Side-chain replacements in a minibinder for a DUF4351 protein

The target, a DUF4351 domain-containing protein from Cyanophyceae (possibly one domain of it): MRESVIYQDIRESGKAQGREEGRREEAVSLILRLLNRRLGEISSTLSQQIQELSLEQLETLGEALLDFTSLTDLTTWLSEIET

The starting 94-residue minibinder: DKKARKKRHFDFLRRIAKRFYKRAKKLVKDPKFQKYLKKVFELFTKAKEPTRKARRKIRKQLRKFAKYIRKAPEKHKRKYRRYVFVFLEVLADS

This is the structural model for those sequences.
């Protein structure tokens, strides 16, 4: 009984992590597409930084990027969330 | 799987569209601009599933909005036209 509850808890945690990672990965894909439209092709280094962001940070970036006019706006934004 | 990915993509776009709506509503007071903006936002909120029909309705309304903004003389209204085109492109791929 106790082991069955632990096993079910592990399974539920794994499913929740998979769904959350799926949402985050889809958000990354969308954000990179939006950035490409606004700023043109971005470097692999910047792309990597964006891929490391949380879902909440990606949502915040999605709104902020609509005002970006240059790559400097993106790098500034990224440096401000890195502490 | 693929259906779940499309829903997650659409839900993320909807959240960004809500933020866009709130900001644009505060910055542009033109009543006609407000009417187009509200209609787009309503279509995003009413669409529970990213069906082809729902996406087509949203794209159609975004095209009307973009056409209106293109004729607007003000610089900041023209930048919102560019944002609308970004949403149109993303919806076409989803």
């Amino acid at each position: 009984m106790r082991e069955s509850v632990i096993y079910q808890d592990i399974r539920e945690s794994g499913k929740a992590q998979g769904r959350e990672e799926g949402r985050r990965e889809e958000a990354v894909s969308l954000i990179l597409r939006l950035l490409n439209r606004r700023l043109g092709e971005i470097s692999s280094t910047l792309s990597q930084q964006i891929q490391e962001l949380s879902l909440e940070q990606l949502e915040t970036l999605g709104e902020a990027l609509l005002d970006f006019t240059s790559l400097t706006d993106l790098t500034t934004w990224l440096s401000e969330i890195e502490t | 799987d693929k259906k779940a990915r499309k829903k997650r993509h659409f839900d993320f776009l909807r959240r960004i569209a809500k933020r866009f709506y709130k900001r644009a509503k505060k910055l542009v007071k033109d009543p006609k601009f407000q009417k187009y903006l509200k209609k787009v936002f309503e279509l995003f909120t009413k669409a529970k599933e990213p069906t082809r029909k729902a996406r087509r309705k949203i794209r159609k309304q975004l095209r009307k909005f973009a056409k209106y903004i293109r004729k607007a003389p003000e610089k900041h209204k023209r930048k919102y036209r560019r944002y609308v085109f970004v949403f149109l492109e993303v919806l076409a791929d989803s």

The target site is mostly helical. One stretch, from G22 to R38, includes E26, the nonpolar A27, L30, I31 and L34, and the basic R33, R37 and R38. The other, from L55 to the loop residues F68 and T69, mixes leucines and G62 with acids such as E59, E63 and D67.

All structures and binding effects here are model predictions, so experiments might show something different. Each candidate makes replacements in the best design so far and is compared with it. At first that is the starting design, which the model cannot place reliably on the target.

1. F12I/D93E ranks lower than the starting design. It trades an aromatic ring for a branched side chain in helix 1 and lengthens an acid in helix 4. Neither design has a dependable binding mode, so there are no contacts to explain the drop.

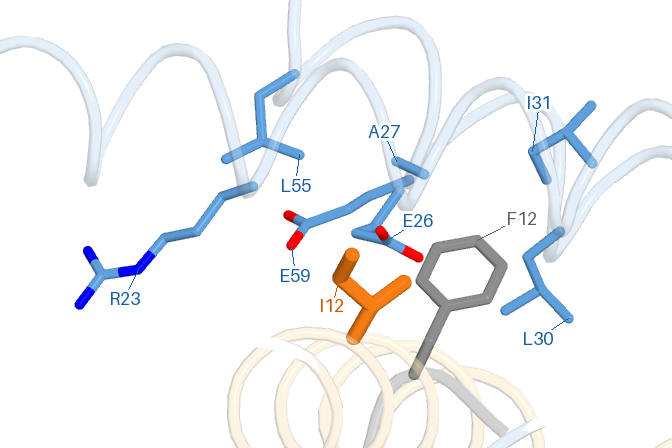
F12I near target A27, L30, I31 and L55, with the old side chain in gray, the new one in orange and target residues in blue. Dashes in these pictures mark polar contacts in a single prediction; the discussion ignores those that don't recur across predictions.

2. With R23G/E89M, predicted binding is reduced. Helix 1 loses a positive charge to glycine, which generally weakens helices, and helix 4 loses a negative charge to methionine. The placement remains uncertain, and so does the cause.

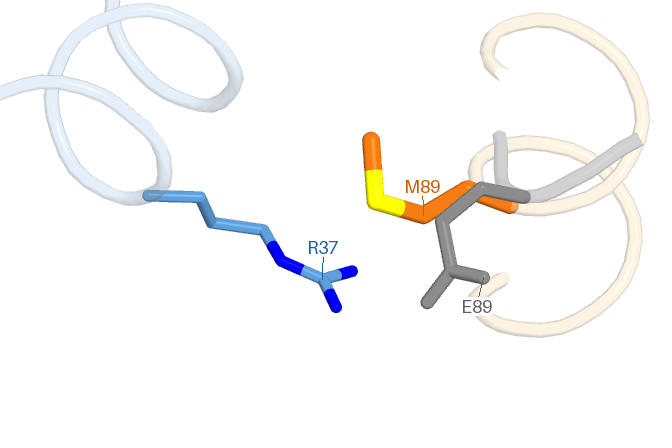
E89M and target R37, with the old binder laid onto the new pose.

3. R23L/R82W scores below the starting design. Arginines in helices 1 and 4 become hydrophobic residues, but the added nonpolar surface yields no convincing docked position to interpret.

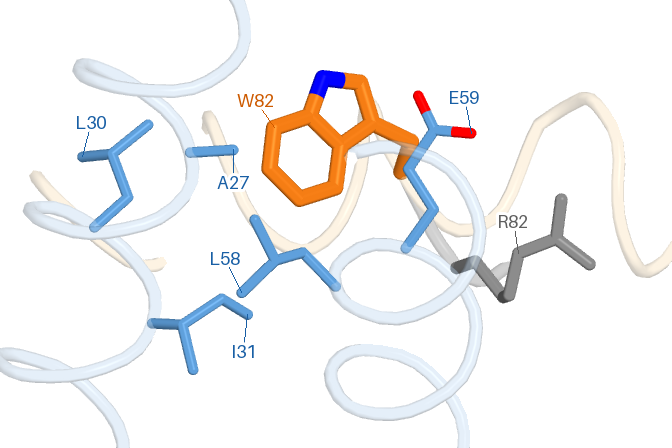
R82W with target A27, L30, I31, L58 and E59, the old binder overlaid on the new pose.

4. F12Y/Y83V leaves predicted binding essentially unchanged. A hydroxyl is added in helix 1 and an aromatic ring removed from helix 4. A tie between two poorly placed designs says little about either position, and the starting design stays.

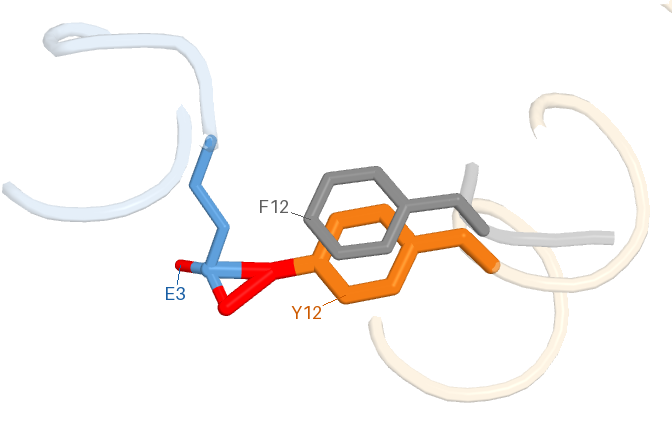
F12Y and target E3, with the old binder superposed on the new pose.

5. R8D/V90M ranks higher and becomes the best design so far. The binder now has a well-defined position, with D8 in helix 1 against target R23 and M90 in helix 4 against target L34. Reversing the charge may relieve repulsion from that arginine, while the longer methionine plausibly reaches the leucine better than valine could. Since they arrive together, neither can take sole credit.

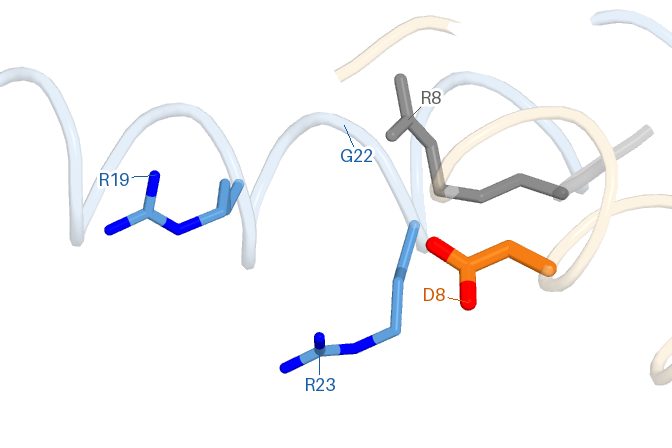
R8D beside target R19, G22 and R23.

6. F12L/E89D is predicted to destabilize the complex severely, and the defined binding mode disappears. Binder F12 had nestled among target A27, L30, I31, L55, L58 and E59, while binder E89 formed a salt bridge with target R37. Both replacements keep the general chemistry but are smaller, so leucine may underfill the patch, aspartate may fall short of the arginine, or both.

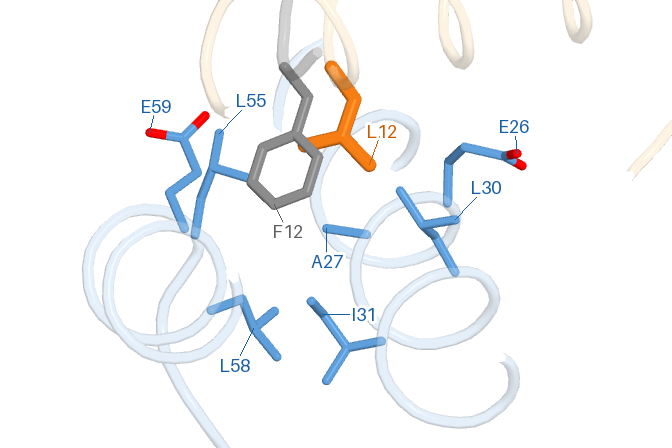
F12L among target A27, L30, I31, L55, L58 and E59.

7. H9R/E89Y is expected to enhance affinity greatly, and both replacements are carried forward. In helix 1, R9 keeps the histidine's contacts with target E26 and L30 and adds a salt bridge to E26, despite approaching the like-charged target R33. In helix 4, Y89 gives up the salt bridge to target R37 and lies along R33 and R37. The new ion pair is an appealing explanation, though tyrosine may contribute too.

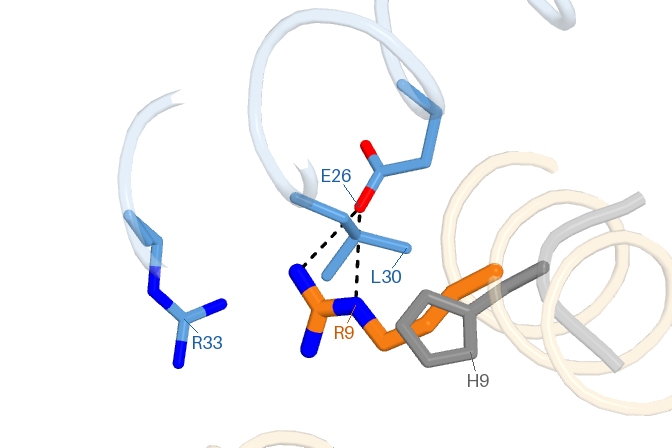
H9R with target E26, L30 and R33.

8. R9F/R15K ranks far lower, with no reliable placement left. Both positions are in helix 1, where R9 had paired with target E26 and R15 with target E59. Phenylalanine cannot form a salt bridge, and lysine keeps the charge with less reach and fewer hydrogen-bond donors. Losing the E26 pairing is a likely cost, but the lysine's share is unknown.

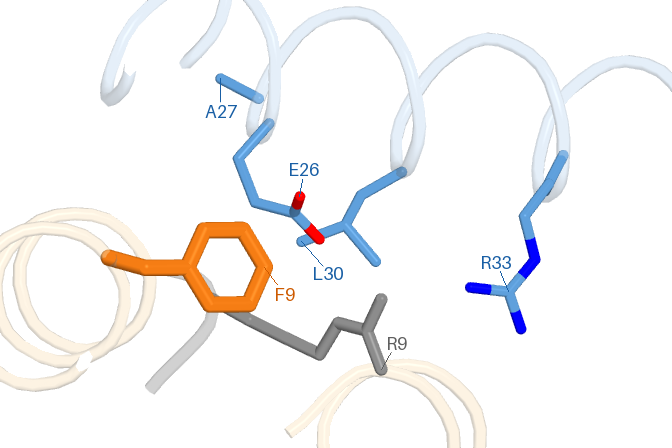
R9F near target E26, L30 and R33, with the variant laid onto the earlier design's pose.

9. For R9E/R82K, predicted binding is sharply reduced. E9 still touches target E26 and L30, but now sets one acid beside another. In helix 4, K82 keeps the arginine's hydrogen bond to the backbone of target L66, leaves the like-charged target R38 and gains a salt bridge with target D67. That looks benign, which points to the charge reversal at position 9 as the probable problem.

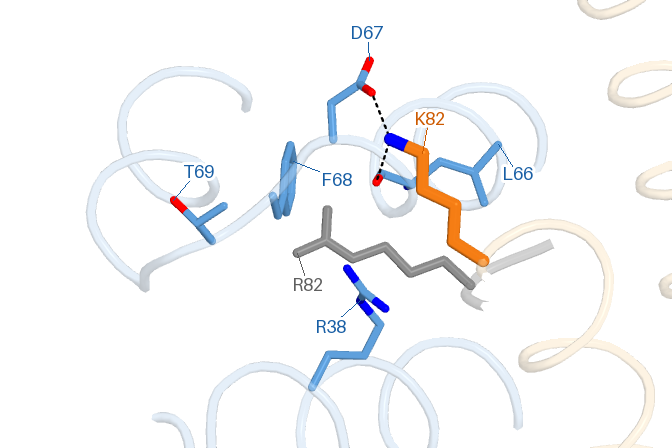
R82K with target R38, L66, D67, F68 and T69.

10. F12I/R82A scores far below the best design so far. I12 reaches target E26, A27 and L30 but loses the ring's contacts with I31, L55, L58 and E59. A82 only grazes target R38 and gives up the hydrogen bond to the L66 backbone. Binder L13 picks up target L30 as binder R9 leaves it, apparently too little to offset weaker anchoring by both helices.

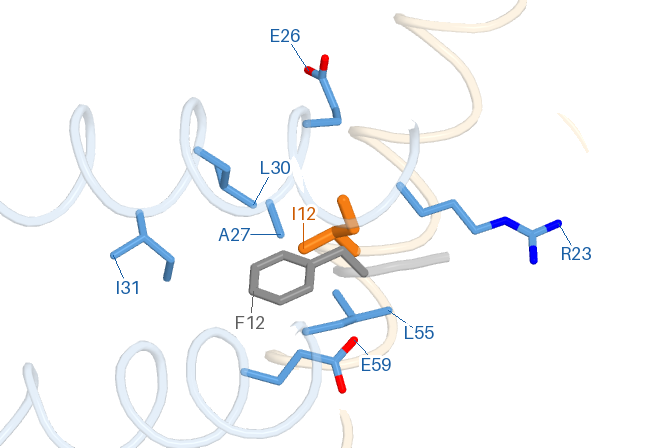
F12I surrounded by target E26, A27, L30, I31, L55 and E59.

11. R9H/F12Y is expected to reduce affinity substantially, and the model no longer settles on a binding mode. Histidine, usually neutral, is a poor substitute in the salt bridge to target E26. However, the design from candidate 5 docked with H9, so tyrosine is also suspect: its hydroxyl may fit badly in the largely nonpolar patch that held F12.

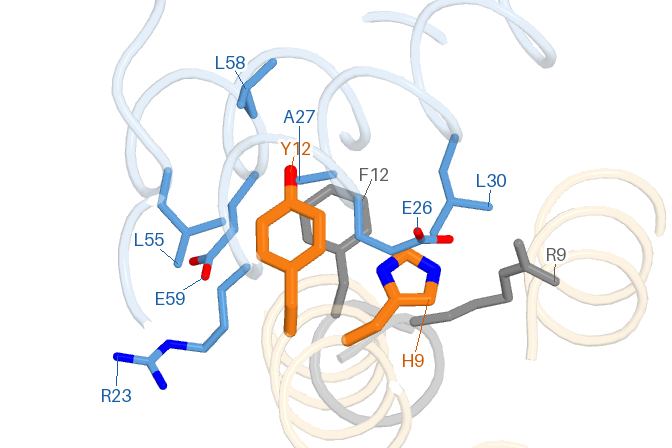
F12Y and R9H near target E26, A27, L30, L55 and L58, with the variant overlaid on the earlier design's pose.

12. L27K/Y89E is predicted to stabilize the complex and becomes the best design so far. Position 27 in helix 1 has no persistent target contact before or after. The restored E89 touches target L34 and forms salt bridges with R37 and R38, and binder D93 also pairs with R37, although binder R19 loses its bridge to target E63. Acids seem well suited to this basic patch, but an indirect effect of K27 remains possible. The result also suggests that R9 mattered more than Y89 in candidate 7.

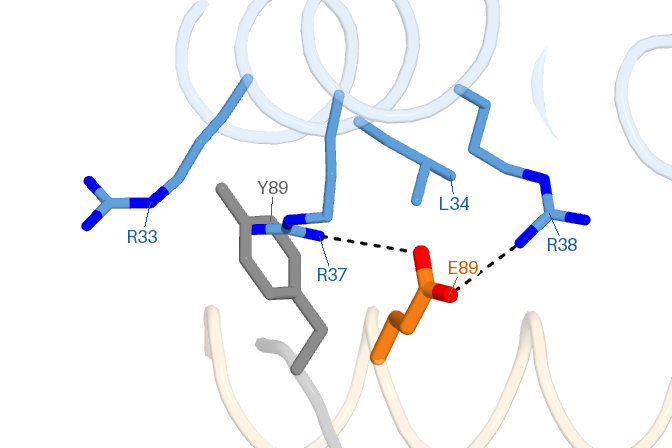
Y89E facing target R33, L34, R37 and R38.

13. R82A/F85D ranks about level and is not kept. In helix 4, A82 gives up the hydrogen bond to the target L66 backbone and rests against R38, while D85 forms a salt bridge with target R37 where phenylalanine had no lasting contact. The binder shifts, gaining salt bridges from its R5 to target E25 and E26 but losing the hydrogen bond from its Y83 to target D67. Gains and losses may simply cancel.

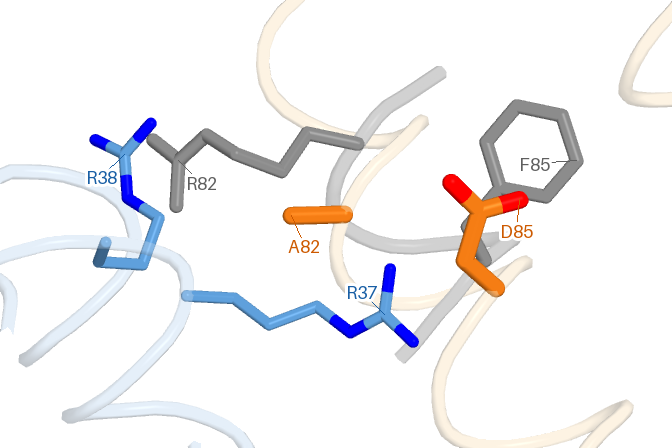
R82A and F85D with target R37 and R38, the old binder laid onto the new pose.

14. With R9S/V86D, predicted binding is greatly reduced. S9 retains a hydrogen bond to target E26 but cannot supply the salt bridge. In helix 4, V86 had sat against target R38 and L66; D86 pairs with R38 but puts a charge against L34 and L66, and binder F87 loses L66. The new ion pair probably cannot repay the lost one plus the cost of placing an acid between leucines.

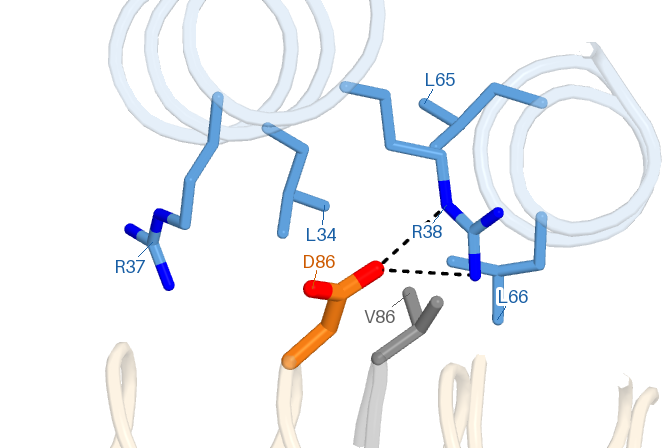
V86D among target L34, R37, R38, L65 and L66.

15. F12I/I16F ranks lower. The aromatic ring effectively moves one turn along helix 1: where I16 touched only target G62, F16 also covers A27, L30, I31, L58 and E59, while I12 sits by target R23, A27 and L55. Much of the same patch is still occupied, so the contacts do not fully explain the drop. The ring may fit better from position 12.

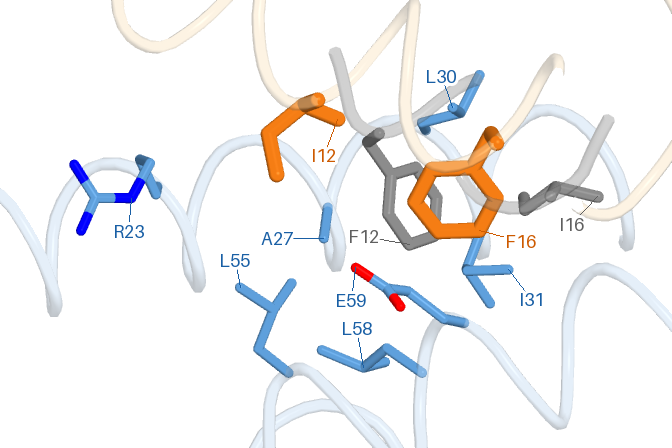
F12I and I16F with target A27, L30, I31, L55, L58 and E59.

16. Y83F/V86I is predicted to destabilize the complex strongly. F83 stays against target L66 but lacks the hydroxyl that bonded to D67. The bulkier I86 meets target L34 instead of R38 and L66. Binder F87 also loses L66, and binder R23 its salt bridge to target D67, so two conservative replacements appear to loosen this whole end of the interface.

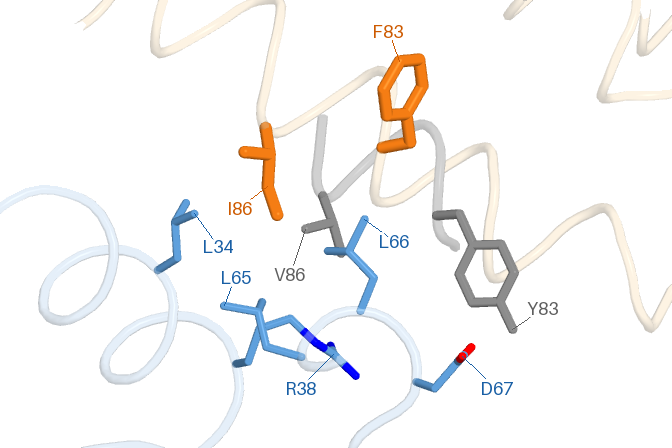
V86I and Y83F near target L34, R38, L65, L66 and D67.

17. I16L/Y83F scores below the best design so far. L16 touches target G62 just as isoleucine did. F83 again loses the hydrogen bond to target D67, this time settling among L34, L65 and L66 as the binder shifts and its V86 leaves target R38 and L66. The extra nonpolar contact does not seem to make up for the polar one.

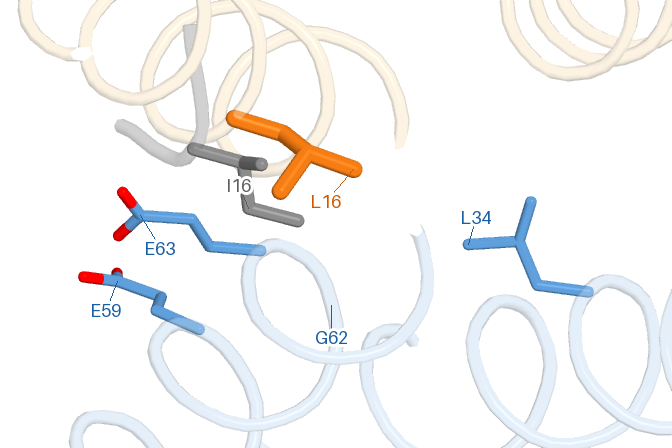
I16L with target L34, E59, G62 and E63.

18. R82A/Y83F is expected to reduce affinity. The hydrogen bonds from these helix 4 positions to the target's L66 backbone and D67 both go. In the shifted complex, A82 lies against target R38 and F83 only brushes L34. Every candidate with Y83F has fallen behind, suggesting that the hydroxyl helps position the helix, though it is never removed alone.

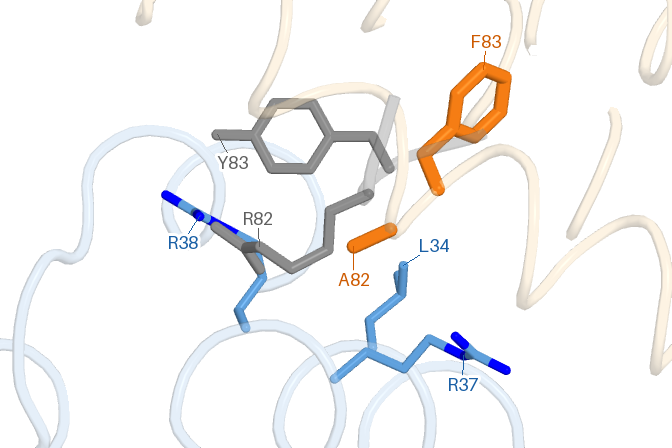
R82A and Y83F with target L34, R37 and R38, the old binder superposed on the new pose.

19. For R19K/R23K, predicted binding is about unchanged, and the pair is not adopted. In helix 1, K19 still lies against target E59 and E63 but loses the salt bridge to E59, while K23 keeps the bridge to E63 and loses that to D67. Positive charge near this acidic stretch may matter more than the exact pairings.

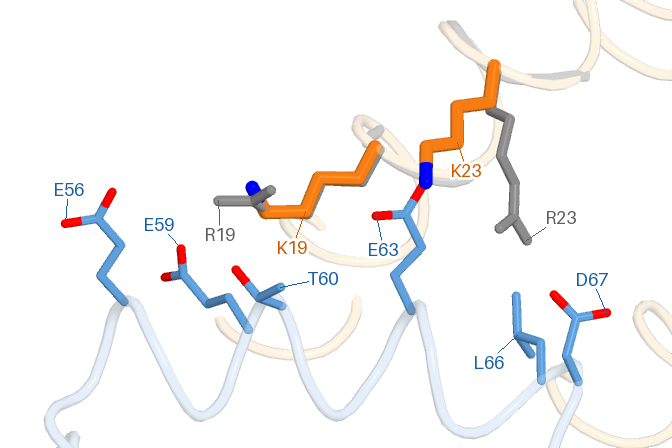
R19K and R23K facing target E59, E63 and D67.

The best design overall is candidate 12, which ranks far above the start and has a confidently predicted interface. Its net replacements are R8D/H9R/L27K/V90M, with position 89 back at glutamate.

Its sequence: DKKARKKDRFDFLRRIAKRFYKRAKKKVKDPKFQKYLKKVFELFTKAKEPTRKARRKIRKQLRKFAKYIRKAPEKHKRKYRRYVFVFLEMLADS

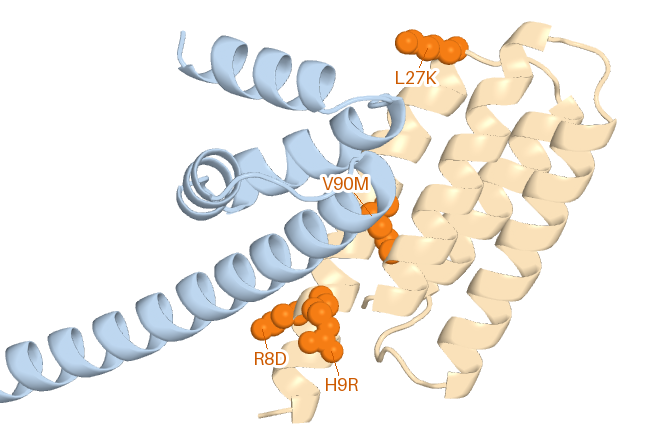
The final complex, with the target in pale blue, the binder in pale orange and side chains that differ from the start as orange spheres.

Because replacements were tested in pairs, preferences at single positions are inferences. On binder helix 1, the predictions favor phenylalanine at 12, filling the patch around target A27, L30, I31, L55 and L58, and arginine at 9, paired with target E26. Aspartate at 8 suits the neighboring target R23. Basic residues at 15, 19 and 23 face target E59, E63 and D67, with lysine tolerated at 19 and 23.

On helix 4, they favor methionine at 90 against target L30 and L34, and acids at 89 and 93 facing the target's R37/R38 patch. Target L66 is held by binder F20, Y83, V86 and F87, with the Y83 hydroxyl bonding to target D67. Binder R82 bonds to the L66 backbone but seems more negotiable, since alanine is tolerated alongside D85.

The predictions argue against removing or reversing the positive charge at 9, shrinking or hydroxylating the ring at 12, dropping the hydroxyl at 83, and adding charge or bulk at 86.